User: The target is the transcriptional repressor SmtB from Desulfovibrionaceae.

Target sequence: MSSDKGCCETHDPNQRAVEAVRLRCCSRETMSDLAAIFKLMGEPVRITILHALSIRDLCVCDLAELLGMSHSAVSHQLRLLRTARMVRFEKQGRKAIYSLNDRHVETIMQTALAHMQGDGCPPEKDI

Starting minibinder: LPIFRRYRRKLRRALRRTRRPLVRRILEAYLSYVEEMEADPEADPEEIRRSLREIDSFIELFVN

Predicted structure:
Amino acid sequence: MSSDKGCCETHDPNQRAVEAVRLRCCSRETMSDLAAIFKLMGEPVRITILHALSIRDLCVCDLAELLGMSHSAVSHQLRLLRTARMVRFEKQGRKAIYSLNDRHVETIMQTALAHMQGDGCPPEKDI
Amino acid sequence: LPIFRRYRRKLRRALRRTRRPLVRRILEAYLSYVEEMEADPEADPEEIRRSLREIDSFIELFVN
């Protein structure tokens, strides 16, 4: 009865459950930093870059072509993503080849897409 | 230009108000962007406007 609107009819918390959760929660500072990471990811251009890199490692030129953006605009986006440790690069000659930073980022992208679309495309990485 | 000076000042103030390393690194990336765009006469005005709005939103959410 009280849950048919998604809320409680009265304030009557289960104090033992709340305390058990409180003891295991990360700090407010940690949650704020996590929110900052999600804020950076939640911009359409940056999420598109992450998705593209989940399919294949790409250089700045490739990303600029894909997105229809200037090299400098793409470089700025990549700098923000690098700062949040969402992407990394390796120099190969005169090119900087970008990839997702690690498996955690790959899993986040794959899981989010699957949640959104049911059978979303899993991230694939060239060997 | 006055807009770039305003955002440099805003970003430097934000850097003085937070000690969190991740937030500081992001603010420094924004400051570098503002400095680069001020020096680039061919920078796209739409990209600049979008980025300045992003800076405002970030400071409001994570610094204030």

Expert: All structures and outcomes here come from computational prediction, without experimental confirmation.

User: What happens if the binder changes arginine 20 to serine, arginine 25 to glutamate and glutamate 47 to aspartate?

Expert: Arg20 starts out hydrogen bonded to target Ser32 and paired with Asp33. Arg25 lies near target Arg85, and Glu47 rests on target Ala73. The predicted effect is strongly positive, making this variant the current lead. Ser20 hydrogen bonds to target Asp33, while Glu25 and Asp47 graze target Thr83 and Ala73, respectively. Binder Leu22 gains contact with Thr83, though binder Glu36 loses its salt bridge to target Arg79. Relieving repulsion from Arg85 may help, but no mutation is isolated.

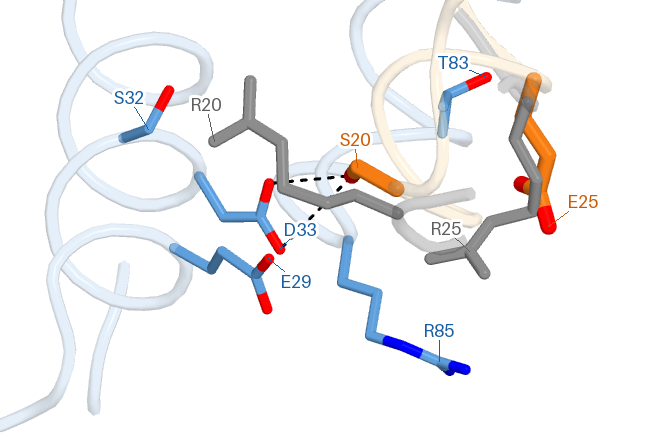
Arginine 20 to serine and arginine 25 to glutamate, with old side chains gray, new ones orange, and target residues including Asp33 and Arg85 blue. These views use one predicted model apiece and draw its polar contacts as dashes; the text goes by what most predictions agree on, which may be fewer bonds.

User: What about glutamate 25 to arginine with alanine 29 to methionine?

Expert: Glu25 brushes target Thr83, and Ala29 sits against target Arg79. The pair has a large negative predicted effect. Met29 reaches target Arg79 and Leu80, but Arg25 again faces target Arg85, and binder Ser32 loses its hydrogen bond to Arg79. Renewed repulsion, added bulk or both could be responsible.

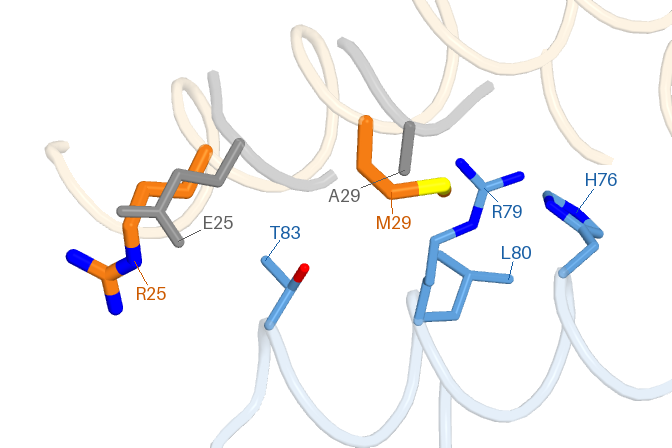
Alanine 29 to methionine and glutamate 25 to arginine, beside target His76, Arg79, Leu80 and Thr83.

User: And tyrosine 33, glutamate 36 and aspartate 47 all to asparagine?

Expert: On the target, Tyr33 leans on His76, Glu36 hydrogen bonds to Ser72, and Asp47 skims Ala73. The predicted effect is neutral, so the current lead stays. Asn33 hydrogen bonds to target His76 and Arg79, Asn36 meets His76, and Asn47 still skims Ala73. Binder Asp40 takes over the bond to Ser72. New polar contacts seem to offset those lost.

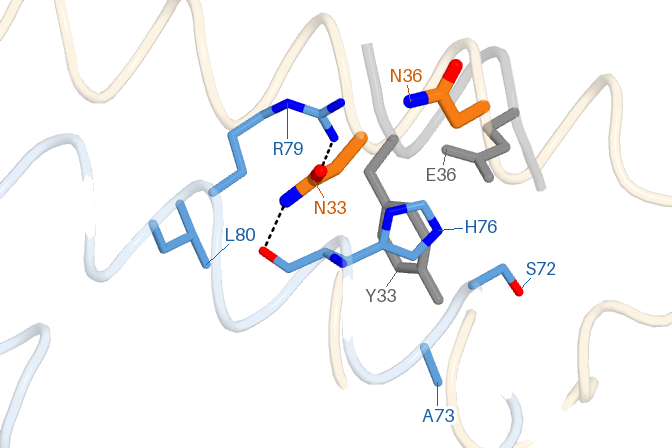
Tyrosine 33 and glutamate 36 to asparagine, near target Ser72, His76 and Arg79.

User: Suppose we change serine 20 to aspartate, glutamate 36 to lysine and glutamate 54 to asparagine.

Expert: Their target partners are Asp33, Ser72 and Arg46, respectively, the last through a salt bridge. Here the predicted effect is strongly negative, and the binder cannot be placed reliably. With no contacts to read, charge offers a plausible explanation: Asp20 would face an acid, Lys36 would lie near target Arg79, and Asn54 cannot form a salt bridge.

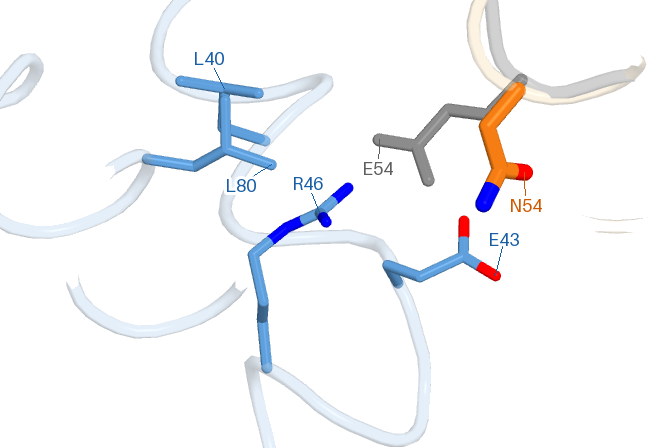
Glutamate 54 to asparagine, overlaid on the earlier design's pose near target Glu43 and Arg46.

User: How about serine 32 to tyrosine and tyrosine 33 to leucine?

Expert: Binder Ser32 hydrogen bonds to target Arg79, and Tyr33 lies against target His76. The predicted effect is negative. Tyr32 and Leu33 touch the same partners, but the hydrogen bond disappears, as does binder Ala29's contact with Arg79. Packing alone may be a poor substitute on this polar patch.

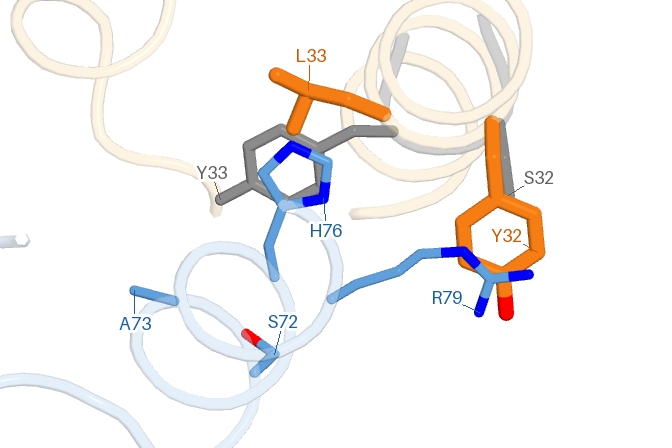
Tyrosine 33 to leucine and serine 32 to tyrosine, with target His76 and Arg79.

User: What do glutamate 54 to aspartate and leucine 61 to glutamate do?

Expert: Glu54 pairs with target Arg46, and Leu61 rests along target Lys39. Their predicted effect is positive, and the variant becomes the current lead. Asp54 keeps the salt bridge, and Glu61 adds one to Lys39. Binder Tyr30, Tyr33 and Asp47 also settle against target His76, Ser72 and Ala73, respectively. The shorter acid may let the helices sit closer, or the extra charge pair may help.

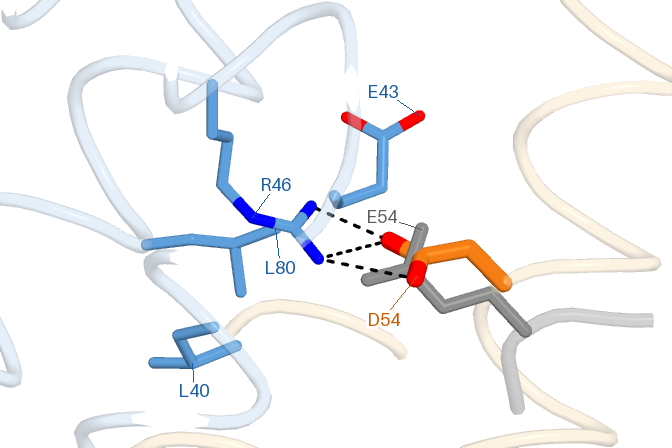
Glutamate 54 to aspartate, beside target Leu40, Glu43 and Arg46.

User: What about glutamate 35 to glutamine, glutamate 46 to arginine and isoleucine 48 to alanine?

Expert: None of these binder residues touches the target consistently. The predicted effect comes out negative. The replacements make no lasting contacts either. Binder Arg50 gains a salt bridge to target Glu43, while binder Leu22 and Glu25 leave target Thr83. The contacts give no clear cause, though losing isoleucine could loosen the binder's fold.

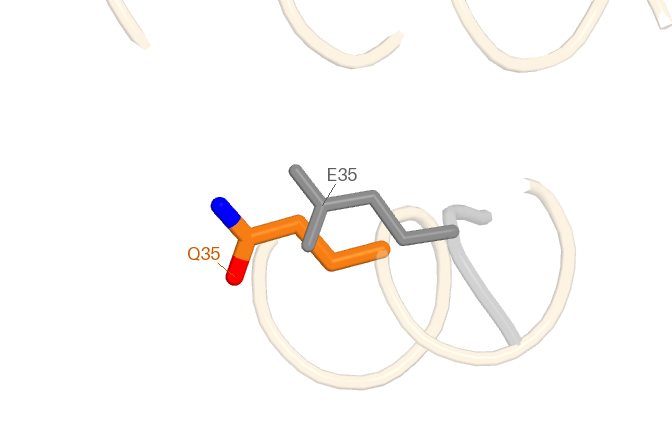
Glutamate 35 to glutamine, with no target residue close enough to draw.

User: And arginine 19 to serine with alanine 43 to valine?

Expert: Both sit in binder loops without a regular target partner. The predicted effect is negligible, and neither is kept. The new side chains also stay clear, which probably explains the tolerance, although binder Asp47 slips off target Ala73.

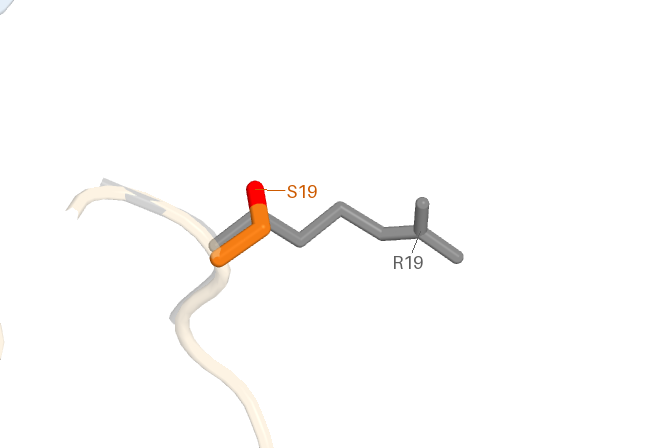
Arginine 19 to serine, with no target residue nearby.

User: What follows from serine 32 to methionine, aspartate 47 to methionine and phenylalanine 62 to lysine?

Expert: Binder Ser32 bonds to target Arg79, Asp47 touches target Ala73, and Phe62 covers target Ala35, Ala36 and Lys39. The predicted effect is large and negative. Met32 meets Arg79 without a hydrogen bond, Met47 only grazes target Met69 and Ala73, and Lys62 has no stable contact. Trading a ring on a largely nonpolar patch for a positive charge near Lys39 is a likely contributor.

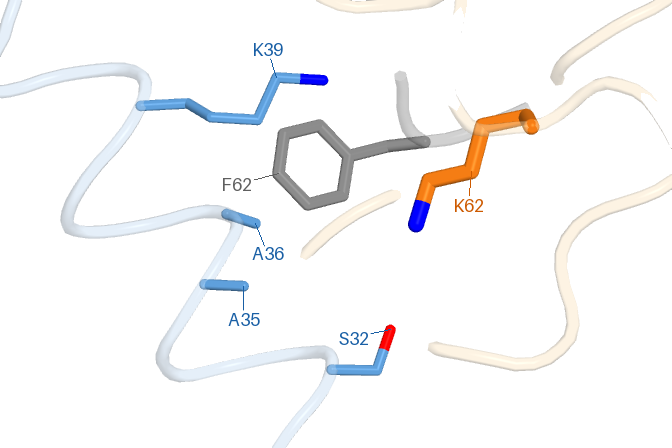
Phenylalanine 62 to lysine, near target Ala35, Ala36 and Lys39.

User: Consider valine 23 to lysine, arginine 50 to tryptophan and aspartate 54 to glycine.

Expert: Val23 lightly touches target Asp33, Arg50 skims target Glu43, Val45 and Met69, and Asp54 pairs with target Arg46. Together the mutations have a strongly negative predicted effect. Lys23 bonds to target Ser32 and Asp33, and Trp50 engages target Glu43, Val45 and Gln77, but Gly54 touches nothing. The lost salt bridge and glycine's tendency to weaken helices may outweigh those gains.

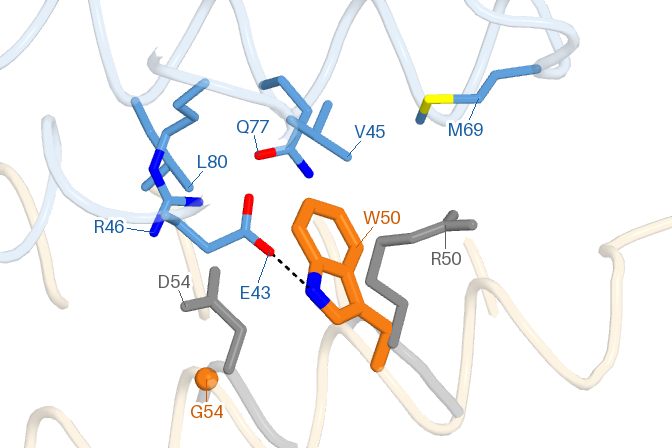
Arginine 50 to tryptophan and aspartate 54 to glycine, with target Glu43, Val45, Arg46 and Gln77.

User: What if arginine 19 to serine comes with glutamate 42 to aspartate?

Expert: Neither loop residue has a lasting target contact. The predicted effect is essentially nil, leaving the current lead in place. Ser19 and Asp42 also stay off the target, so these positions seem to matter little.

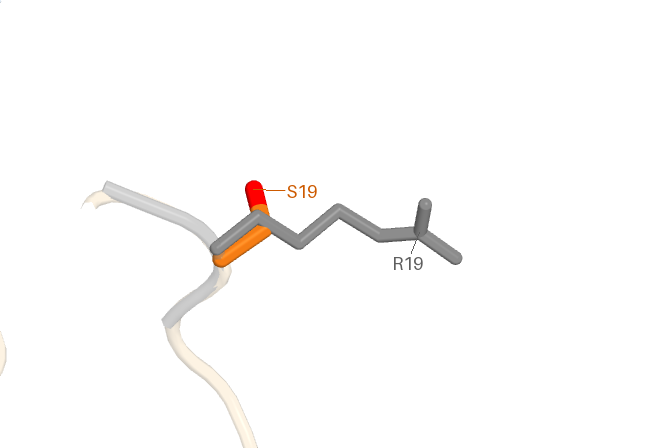
Arginine 19 to serine, out of reach of the target's residues.

User: How do leucine 22 to methionine and phenylalanine 58 to tryptophan fare?

Expert: Leu22 nestles among target Asp33, Ile37 and Thr83, while Phe58 rests on target Ala36. This variant's predicted effect is negative. Met22 retains only Ile37. Trp58 spreads onto target Lys39 and Leu40, but binder Asp54 loses its salt bridge to target Arg46. Branched leucine may fit its niche better, and the larger ring may shift its helix.

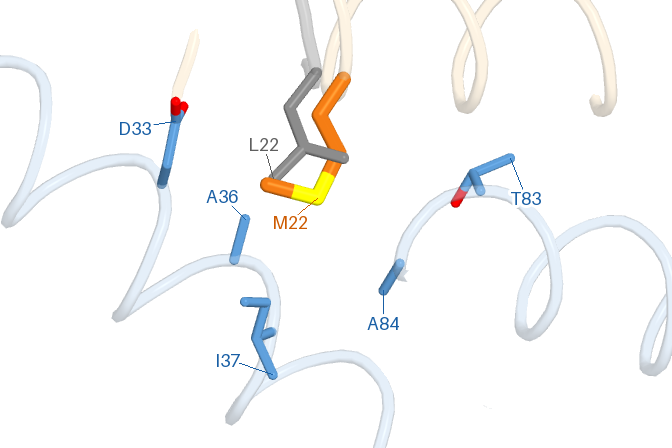
Leucine 22 to methionine, among target Asp33, Ile37 and Thr83.

User: And glutamate 35 to glutamine, aspartate 54 to glutamate and glutamate 61 to leucine?

Expert: Glu35 has no regular partner, while Asp54 and Glu61 pair with target Arg46 and Lys39. A negative effect is predicted. Gln35 stays clear and Glu54 keeps its salt bridge, but Leu61 merely lies against Lys39. Binder Tyr33 and Asp47 lose target Ser72 and Ala73. This supports the earlier gain at positions 54 and 61 without separating them.

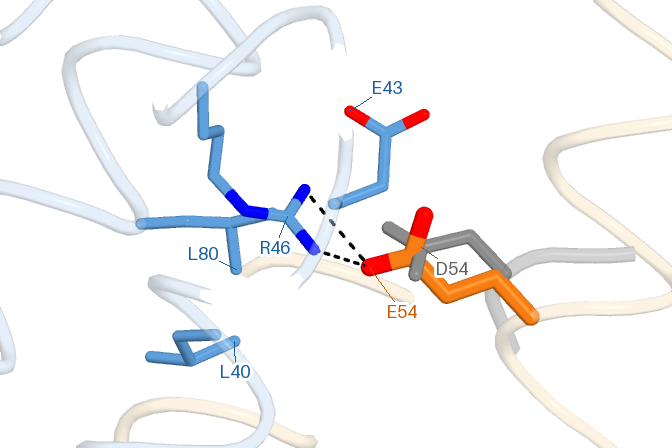
Aspartate 54 to glutamate, near target Glu43 and Arg46.

User: What about serine 32 to threonine with glutamate 36 to aspartate?

Expert: Binder Ser32 and Glu36 hydrogen bond to target Arg79 and Ser72, respectively. The predicted effect turns out negative. Thr32 keeps its bond and adds packing, but Asp36 loses contact, and binder Tyr33 also leaves Ser72. Aspartate is probably too short here.

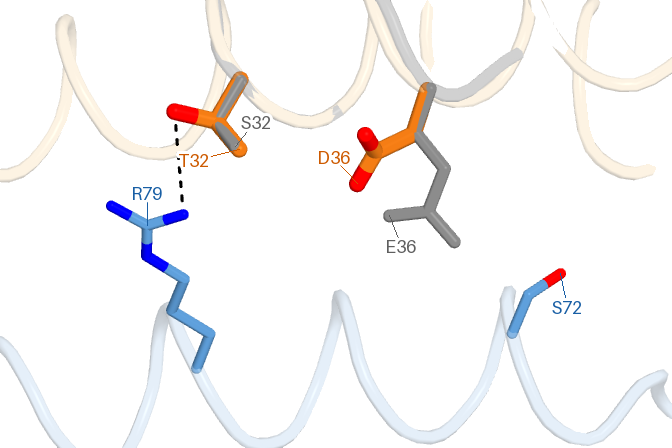
Serine 32 to threonine and glutamate 36 to aspartate, with target Ser72 and Arg79.

User: Suppose we change leucine 1 to proline, alanine 29 to glutamate and alanine 43 to valine.

Expert: Only Ala29 has a consistent partner, target Arg79. The predicted effect is positive, and all three mutations enter the current lead. Binder Glu29 pairs with Arg79, hydrogen bonds to target His76 and touches target Leu80. Binder Glu36 also pairs with Arg79, while binder Ser32 lets go of it. Pro1 and Val43 stay off the target, so Glu29 is the likeliest contributor, though it is not tested alone.

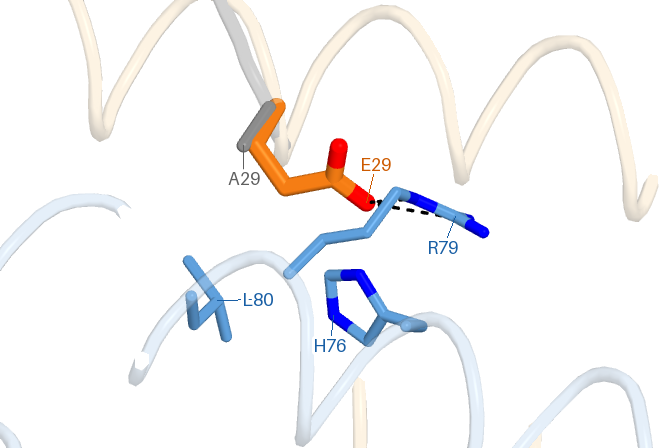
Alanine 29 to glutamate, beside target His76, Arg79 and Leu80.

User: What happens with glutamate 29 to methionine and tyrosine 30 to leucine?

Expert: Binder Glu29 holds target His76, Arg79 and Leu80, and Tyr30 lies against His76 and Leu80. The predicted effect is sharply negative, with no dependable binding arrangement. Removing both the charge pair and the neighboring ring may dismantle a central anchor.

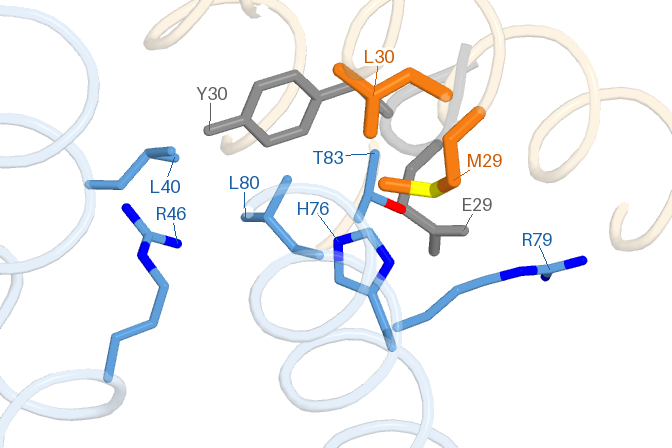
Glutamate 29 to methionine and tyrosine 30 to leucine, with target His76, Arg79 and Leu80.

User: And serine 20 to leucine, leucine 22 to glutamate and glutamate 29 to glutamine?

Expert: Ser20 bonds to target Asp33, Leu22 contacts target Asp33, Ile37 and Thr83, and binder Glu29 grips target His76, Arg79 and Leu80. These bring a large negative predicted effect. Leu20 lies on the target's Glu29, Ser32 and Asp33 without a hydrogen bond. Glu22 pairs with target Arg85 but sits against Asp33 and Ile37, and Gln29 touches only Thr83. Lost polar bonds and an acid in leucine's niche could all contribute.

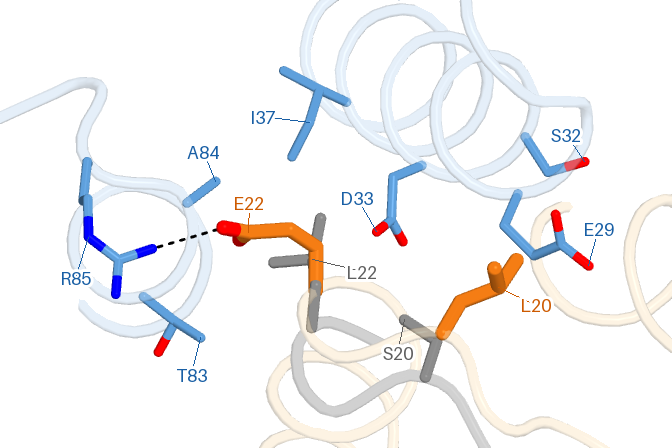
Leucine 22 to glutamate and serine 20 to leucine, near target Asp33, Ile37 and Arg85.

User: What about serine 20 to alanine with aspartate 54 to glutamate?

Expert: Ser20 hydrogen bonds to target Asp33, and Asp54 pairs with target Arg46. For this pair, the predicted effect is negative. Ala20 touches the target's Glu29, and Glu54 keeps its salt bridge. The binder's backbone gains hydrogen bonds to Asp33, but its own Glu29 loses target His76. The missing hydroxyl or the longer acid may shift the fit.

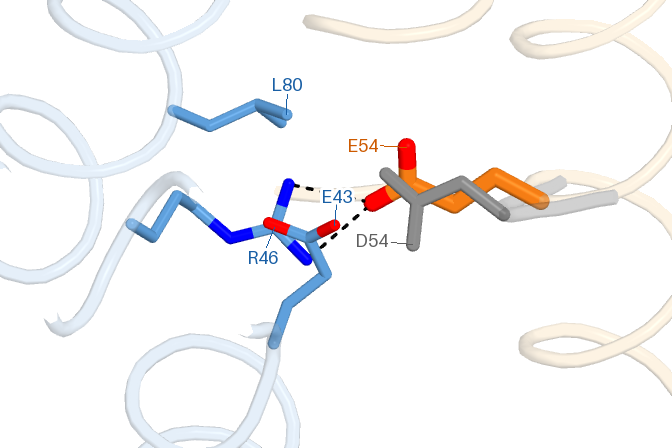
Aspartate 54 to glutamate, with target Glu43, Arg46 and Leu80.

User: Which design is best overall, and what does this target want?

Expert: The best is the current lead, with a confidently modelled interface and a strongly positive predicted effect relative to the start. It carries Pro1, Ser20, Glu25, Glu29, Val43, Asp47, Asp54 and Glu61.

Final sequence: PPIFRRYRRKLRRALRRTRSPLVREILEEYLSYVEEMEADPEVDPEDIRRSLRDIDSFIEEFVN

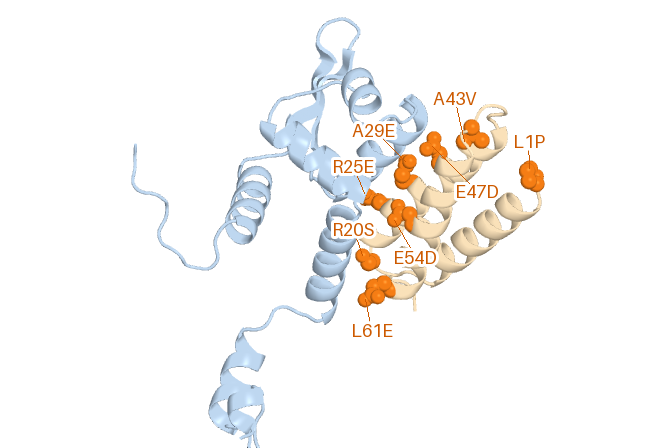
The final complex, with the target pale blue, the binder pale orange and side chains that differ from the start as orange spheres.

The predictions favor acids of suitable length facing the target's basic residues: binder Glu29 and Glu36 at Arg79, also bonding to His76 and Ser72, and the shorter Asp54 at Arg46. Binder Ser20, Asp47 and Ser57 supply hydrogen bonds to target Asp33, Ser70 and Lys39, respectively. Glu61 belongs to a favorable pair of mutations, but its salt bridge is not seen in the final model.

They also favor keeping the nonpolar contacts: binder Leu22 and Ile26 on target Ile37 and Leu40, Tyr30 on target His76 and Leu80, and Phe58 and Phe62 around target Ala36. Binder Tyr33 also rests on His76, though asparagine is tolerated there in one combination.

With the caution that every mutation comes in combination, the predictions argue against positive charge at binder positions 25, 36 and 62, methionine or glutamine at 29, bulky residues at 32, replacing Ser20 or Leu22, and removing the acid at 54.